# Fitting a nanobody to a Bifidobacterium GCN5 N-acetyltransferase

This site on the GCN5 N-acetyltransferase from Bifidobacterium mixes oily and charged side chains across helices, strands and loops. A binder has to cover the hydrophobic groups while leaving the polar ones either a partner or access to water. Here a nanobody is varied by swaps, and each candidate is compared with the reference, the best design so far. All structures and outcomes are computational predictions, with no experimental check.

Target sequence: MNCMTIRIVPIEPKWFEQKAQVQSRTWRELNQGRIPQGIVDAITPEFALALTRKATQNRDQVTLVAVDADQVIGFAELLRTPRPPTDRPGAAELASLYVLESQHHRGAGRMLVEAGQRAIGNNRLALWVMRFNTNAQEFYRHIGFHETGRTQTEDLGPELEMINYGD

Starting nanobody: QVQLVESGGGMVQPGGSLRLSCAASGFTFSDSIMSWVRRAPGKGPEWVSVIIFDGSRTSYADSVEGRFTISRDNAKNTLYLQMNSLKPEDTALYYCARAEIQFLKLKYYWGQGTQVTVSS

Here is the predicted structure of the unmutated complex.
């Protein structure tokens, strides 16, 4: 049975476990072979669940899930106030965006971003994306983001700043 | 506000031992993934070891496995590295690092480092 309807809803307890599973899987998919195995393995579903529960206590954070039927297929996490080094007055931060690879090209990523903007009441977003993640960069460009030229390098690789406003 | 202060480095002969400590503050230590990273002269950072929040899983770089032991004391907010059978190639500045994993990305917070020198 194929359900063609994707809903974007705020995180709530009934979605916690599925969101945590998606987060743990996403972490592994993005980082396997790129960072030390002990760090890849550290984000178990149990650890991701603890992060998810803690995040719902943070009034500065909004978490949304994309649901197809009763299955979480993606999520977004936004911060009303950007974290350092994102020093962008008047902007919010898109801290996480993920859609299961099998569910790509169904518009879920755009839906999550747009619902996130509505939920925080701010259309101006800043984000950091890994340089190696060209698919995510192309997606962000498609929905109106551009590189600012700011970069940062952590031990696991360079990141590019992107924003969806201004020149 | 995140502070990581390493200590216990020094000079030691090959085959000797050292125990590094890292005092942590400014974050919830017991919820954190902690790591040791080293930077040898003329080289970039090299991952040495990682320990998850409750200490139940540890991992080591091949170059140190069997000789180094990472541990943590969550009651004292302290991370440790026991270094045995030290070799000249272990000479490096050793950093305590907090691996913050939020929002599908990894970010390290570093201390100032403690120097370990292995030579005769």
């Amino acid at each position: 049975m194929n359900c063609m309807t994707i809903r974007i809803v705020p995180i709530e307890p009934k979605w916690f476990e599925q969101k945590a599973q998606v987060q743990s899987r996403t972490w592994r998919e993005l980082n396997q072979g790129r960072i030390p195995q002990g760090i890849v393995d550290a984000i178990t579903p149990e650890f991701a669940l603890a992060l998810t529960r803690k995040a719902t206590q943070n009034r500065d954070q909004v978490t949304l899930v994309a649901v197809d039927a009763d299955q979480v297929i993606g999520f977004a996490e936004l911060l009303r106030t950007p974290r350092p080094p994102t020093d962008r007055p008047g902007a919010a931060e898109l801290a996480s965006l993920y859609v299961l690879e099998s569910q790509h090209h169904r518009g879920a990523g755009r839906m999550l971003v747009e619902a996130g903007q509505r939920a925080i009441g701010n259309n101006r977003l800043a984000l950091w994306v890994m340089r190696f993640n060209t698919n995510a960069q192309e997606f962000y460009r498609h929905i109106g983001f551009h590189e600012t030229g700011r970069t940062q390098t952590e031990d696991l690789g360079p990141e590019l700043e992107m924003i969806n406003y201004g020149d | 506000q995140v502070q990581l202060v390493e200590s216990g480095g020094g000079m030691v002969q090959p085959g000797g031992s050292l125990r590094l400590s890292c005092a942590a503050s400014g974050f919830t230590f017991s919820d954190s993934i902690m790591s040791w990273v080293r930077r040898a002269p003329g080289k970039g950072p090299e991952w040495v070891s990682v320990i998850i929040f409750d200490g139940s899983r540890t991992s080591y770089a091949d170059s140190v496995e069997g000789r180094f032991t990472i541990s943590r004391d969550n009651a004292k907010n302290t991370l440790y590295l026991q270094m045995n059978s030290l070799k000249p190639e272990d000479t490096a500045l050793y950093y305590c690092a907090r691996a913050e994993i939020q929002f599908l990305k990894l970010k390290y917070y570093w201390g100032q480092g403690t120097q370990v020198t292995v030579s005769s």

Residues are numbered sequentially along each chain, without an antibody numbering scheme. Swaps are always in the binder. Initially, its CDR1 and CDR2 loops lie against target helices around A42, F47 and K54, while CDR3 also reaches the target's strands and the loop carrying D155.

## Candidate 1: F103V

F103 in CDR3 rests against target Q61, E77, L79, R83 and A95, with a backbone hydrogen bond to S96. With valine, the modelled interaction gets weaker. No reliable pose emerges, but valine is probably too small to replace the ring.

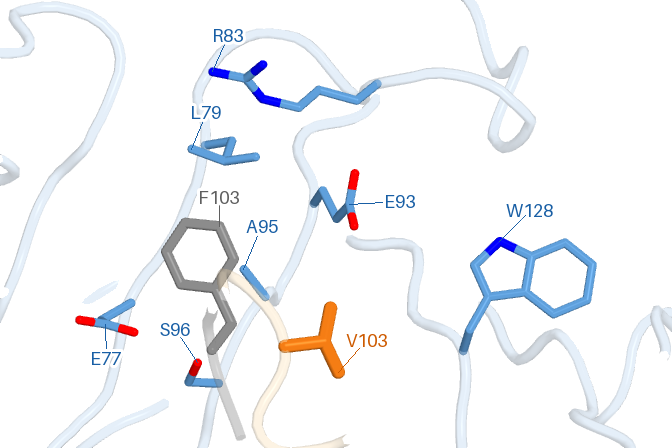
F103V near target E77, L79, R83 and A95, with the old side chain gray, the new one orange and target residues blue. Only one of the repeated predictions is pictured each time, with dashes for its possible hydrogen bonds; a bond that most other predictions lack is treated as absent in the text.

## Candidate 2: F103I

Isoleucine replaces the same ring beside target L79 and A95. The modelled interface deteriorates, and F103 stays. The pose is again uncertain, though the result suggests that hydrophobicity alone is insufficient here.

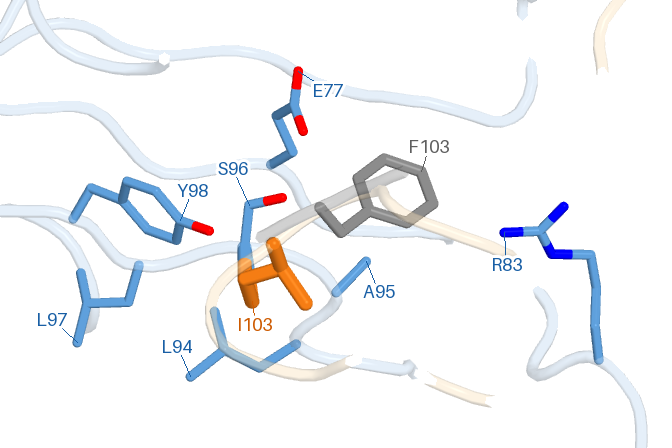
F103I with target E77, R83, A95 and S96.

## Candidate 3: Y108I

Y108 in CDR3 touches target I39 and D155. Isoleucine is computed to be favorable, and this candidate becomes the reference. I108 gives up I39 but stays against D155 and gains a backbone hydrogen bond to it. A smaller side chain may settle more comfortably beside this target loop.

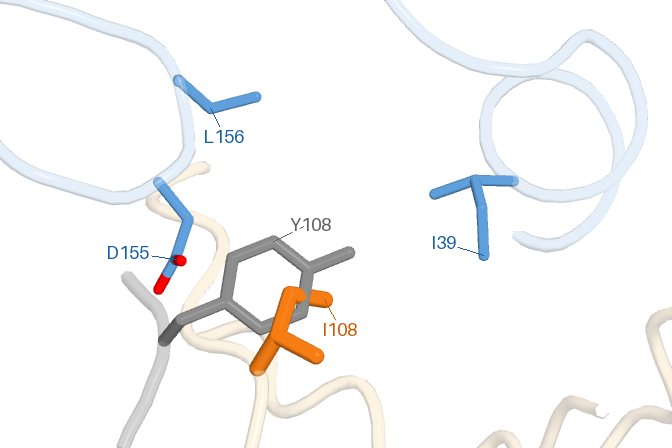
Y108I with target I39, D155 and L156.

## Candidate 4: L106Y

L106 in CDR3 lies against target I39 and L156. Tyrosine makes the modelled interaction weaker, so leucine is retained. Y106 keeps both neighbors and adds target W27 and I35. The extra contacts do not explain the loss, although accommodating a bulky ring and its hydroxyl could be costly.

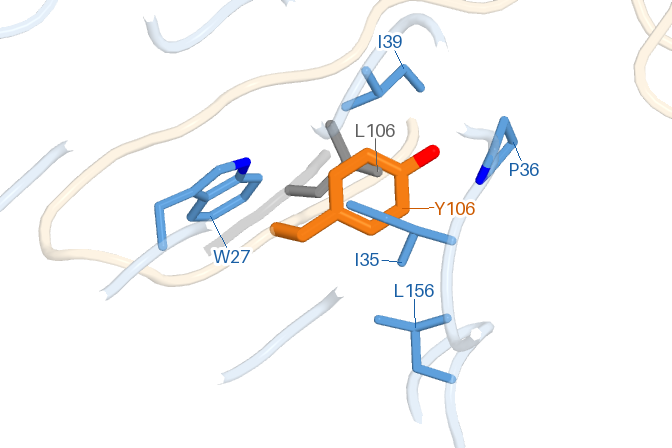
L106Y among target W27, I35, I39 and L156.

## Candidate 5: D31A + F103L + L104G

D31 in CDR1 forms a salt bridge with target K54. In CDR3, F103 covers the patch around target L79, and L104 touches target Q23, W27 and Y98. Together the swaps are computed to be unfavorable, and none is kept.

A31 has no stable partner, L103 keeps most of the ring's neighbors but loses target E77, and G104 trades packing for backbone hydrogen bonds to target S96 and Y98. Lost charge pairing and packing may both matter, but no single swap can be blamed.

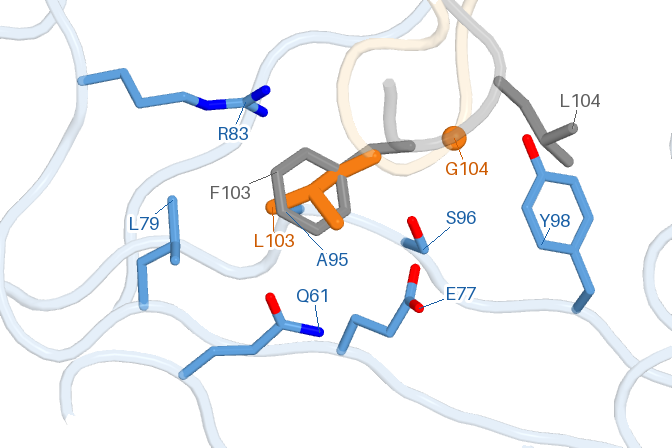
F103L + L104G with target E77, L79, S96 and Y98.

## Candidate 6: L104M

Methionine replaces the CDR3 leucine that meets target Q23, W27 and Y98. The modelled interface improves, giving a new reference. M104 holds those contacts and adds target T26 and F75, probably because its longer, unbranched chain reaches further among the aromatic rings.

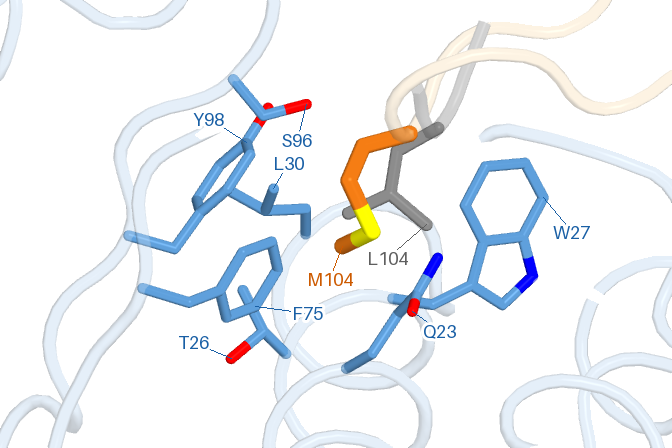
L104M among target Q23, T26, W27, F75 and Y98.

## Candidate 7: I108F

Binder I108 meets target D155 through packing and a backbone hydrogen bond. With phenylalanine the modelled interaction gets weaker, and I108 stays. F108 keeps both interactions and also touches target I39, as tyrosine does. The hydrogen bond alone therefore cannot explain isoleucine's advantage; an aromatic ring seems to fit less well.

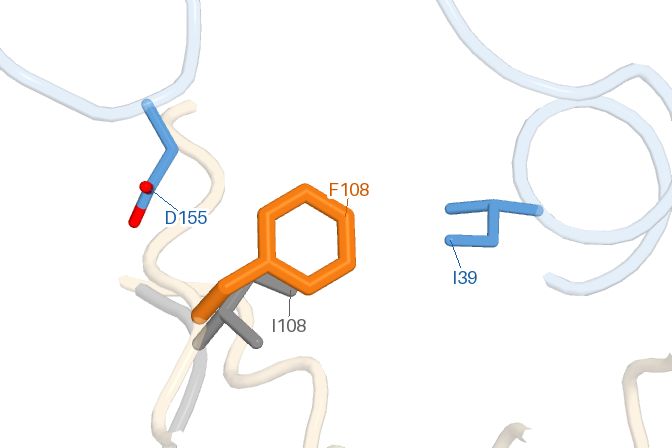
I108F beside target I39 and D155.

## Candidate 8: F103D

Aspartate takes the place of the ring covering target Q61, E77, L79, R83 and A95. The modelled interface deteriorates sharply, and the swap is dropped. There is no dependable pose to inspect. Plausibly, aspartate both sacrifices the ring's packing and brings a negative charge near target E77.

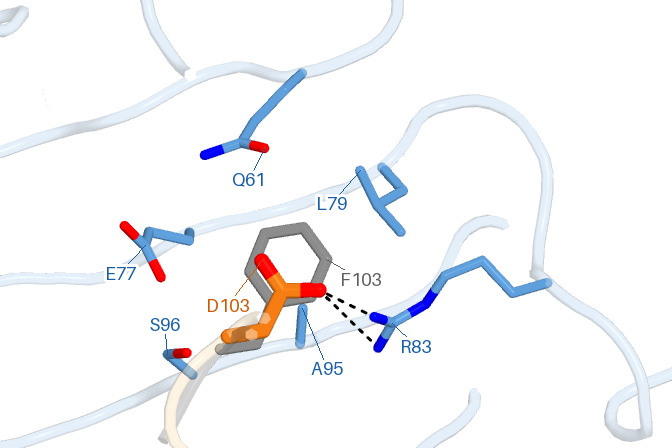
F103D with target Q61, E77, L79 and R83.

## Candidate 9: A99L

A99, at the start of CDR3, only grazes target I39. Leucine is computed to be unfavorable against this reference, which stands. L99 makes fuller contact with I39, while binder V50 loses its own. In this setting, the swap may simply exchange one contact for another.

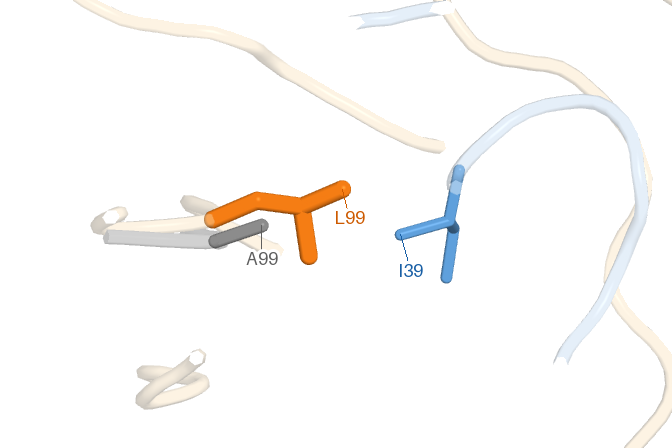
A99L beside target I39.

## Candidate 10: A99R

The same alanine at the edge of target I39 becomes arginine. The modelled interaction gets much weaker, so the swap is discarded. R99 touches target I39 and L156 and forms a salt bridge with D155, but the pose shifts and binder K105 loses its salt bridge with target E159. The rearrangement probably costs more than the new pair provides.

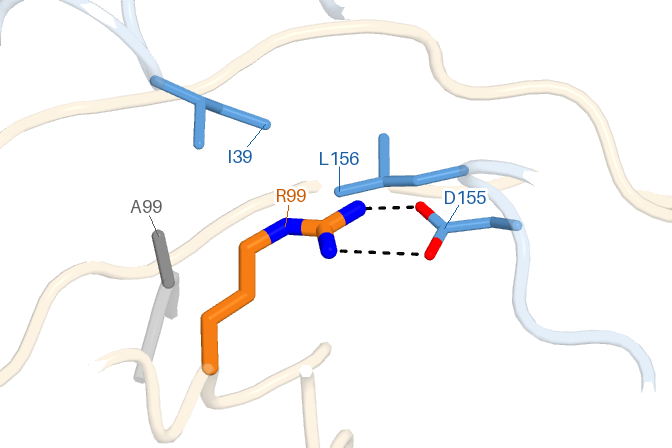
A99R with target I39, D155 and L156.

## Candidate 11: R57N

R57 in CDR2 leans on target T44. With asparagine the modelled interface deteriorates, leaving the reference unchanged. N57 makes no lasting target contact and is probably too short to cover this surface.

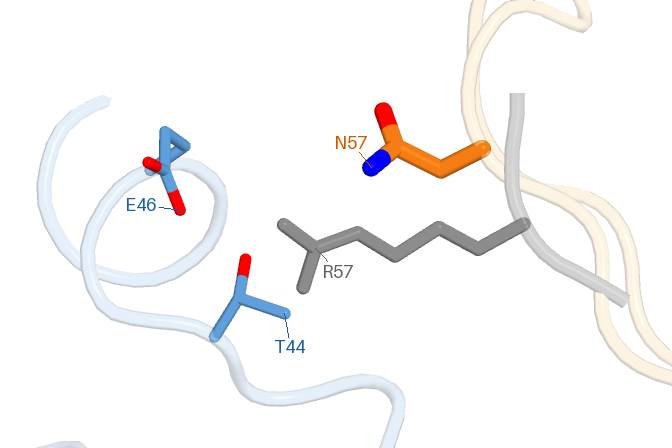
R57N near target T44 and E46.

## Candidate 12: D54N + R57Y + I101Y

In CDR2, D54 has no consistent partner and R57 touches target T44; in CDR3, I101 meets target W27 and I43. The modelled interaction gets stronger, and all three swaps enter the reference.

N54 and neighboring binder S56 now hydrogen-bond to target E46. Y57 spreads over target D41, A42 and T44. Y101 keeps isoleucine's contacts, adds target F47 and L51, and hydrogen-bonds to Q23. Removing a negative charge near E46 and covering more helical surface could both help, but the contributions cannot be separated.

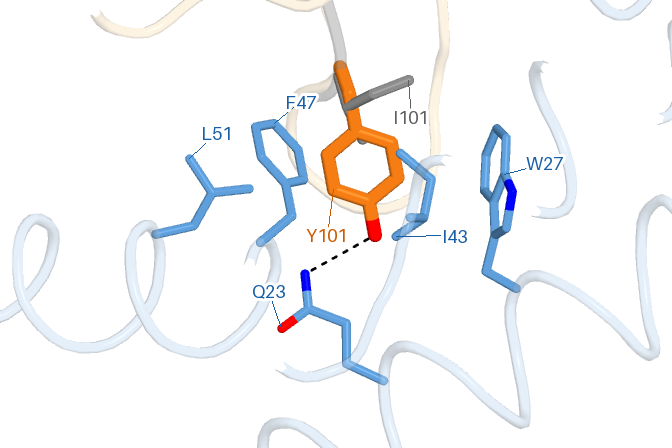
I101Y among target Q23, W27, I43, F47 and L51.

## Candidate 13: F53W

F53 in CDR2 sits against target F47 and A50. Tryptophan leaves the modelled interface about the same and is not adopted. W53 keeps F47 but loses A50, so the larger ring appears to offer nothing extra.

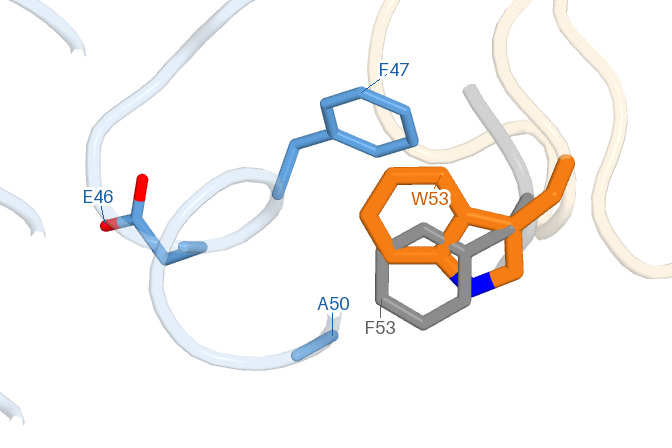
F53W with target E46, F47 and A50.

## Candidate 14: V50W

V50 in CDR2 contacts target G38 and I39. Tryptophan is computed to be unfavorable, and valine remains. W50 meets target A42 instead, while binder I33 and I52 lose that contact and binder F53 leaves target F47 for K54. The added bulk seems to displace its neighbors.

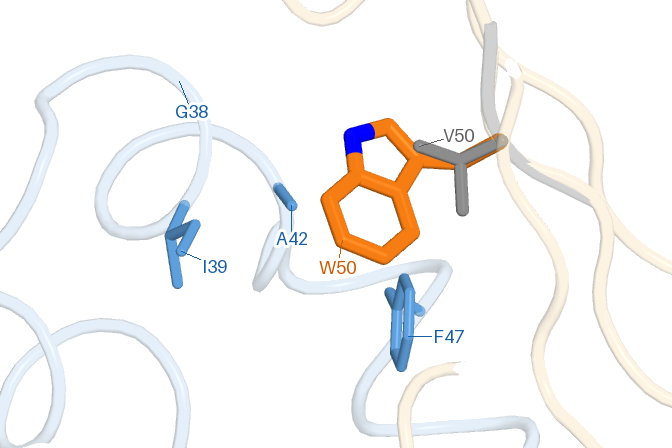
V50W near target G38, I39, A42 and F47, with the old binder laid onto the new pose.

## Candidate 15: Q102E + M104G + K105R

In CDR3, Q102 brushes target R83, M104 touches target T26, W27 and Y98, and K105 pairs with target E159. The modelled interaction is essentially unchanged, so the reference holds.

E102 gains a salt bridge with R83. R105 keeps the E159 bridge and rests on target W128, but lies close to the like charge of R83. G104 makes only faint contact. Gains in charge pairing may be offset by repulsion and lost packing.

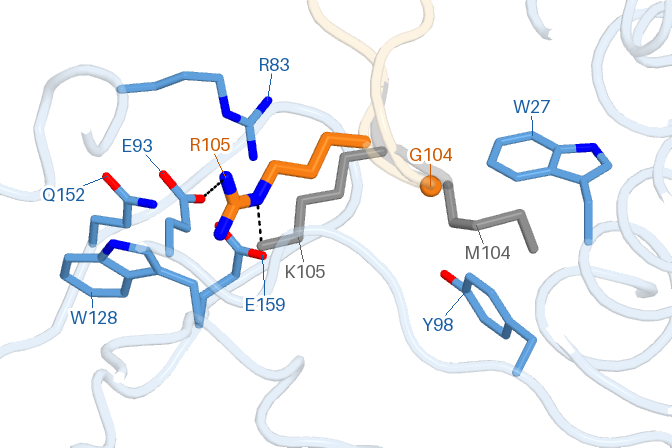
M104G + K105R with target W27, R83, Y98, W128 and E159.

## Candidate 16: A99L

Binder A99 still only skims target I39, in a reference that now carries D54N + R57Y + I101Y. With leucine the modelled interface improves, and the swap is carried forward.

L99 again lies against I39, and binder Y57 gains a hydrogen bond to the backbone of target G38. Binder I33 and L106 lose contact with target A42 and I39, respectively. The reversal from candidate 9 suggests that the intervening swaps change how well leucine is accommodated.

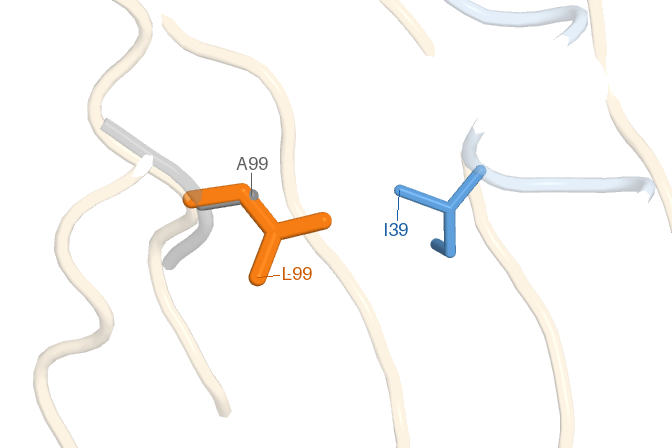
A99L next to target I39.

## Candidate 17: Y57F

Binder Y57 covers target D41, A42 and T44 and hydrogen-bonds to the G38 backbone. Removing its hydroxyl is computed to be roughly neutral, and tyrosine stays. F57 keeps the packing without the hydrogen bond, suggesting that the ring does most of the work.

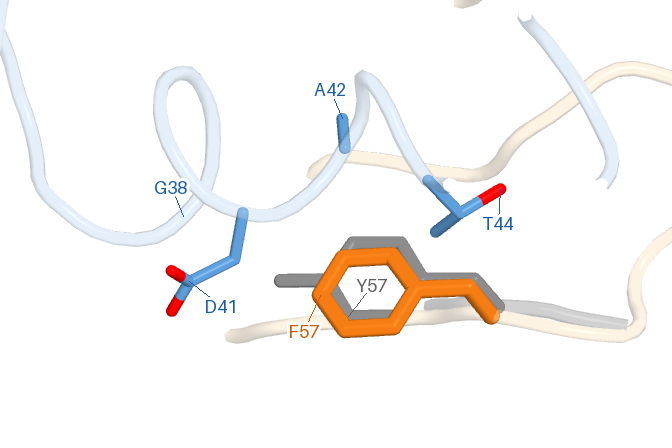
Y57F with target G38, D41, A42 and T44.

## The resulting design

Candidate 16 is the best overall, differing from the start by D54N + R57Y + A99L + I101Y + L104M + Y108I. Its modelled interaction is far stronger than the starting nanobody's, and its interface is predicted with confidence.

Final sequence: QVQLVESGGGMVQPGGSLRLSCAASGFTFSDSIMSWVRRAPGKGPEWVSVIIFNGSYTSYADSVEGRFTISRDNAKNTLYLQMNSLKPEDTALYYCARLEYQFMKLKIYWGQGTQVTVSS

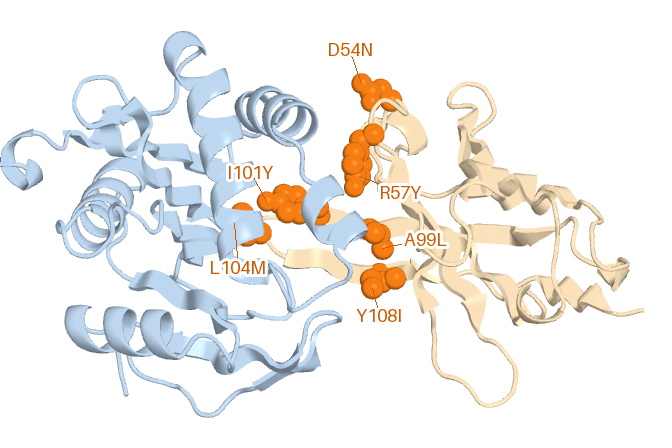
The whole final complex, with the target pale blue, the binder pale orange and side chains that differ from the start as orange spheres.

## What this target wants from a binder

The predictions favor a largely hydrophobic CDR3 with particular shapes: phenylalanine at 103 against target L79 and A95, flexible methionine at 104 among the target's aromatics, and aliphatic side chains at 106 and 108 beside target L156 and D155. Along the target helices, they favor binder N54, Y57 and Y101 as a group, with phenylalanine serving about equally at 57. Leucine at 99 is favored only with that group present. Binder D31 and K105 supply salt bridges to target K54 and E159, though neither is varied alone.

The predictions disfavor non-aromatic replacements at binder position 103, especially aspartate, as well as arginine at 99, tryptophan at 50, asparagine at 57 and the rings tried at 106 and 108. An added contact or salt bridge is no guarantee of a better modelled interface, so each swap needs judging alongside what its neighbors lose.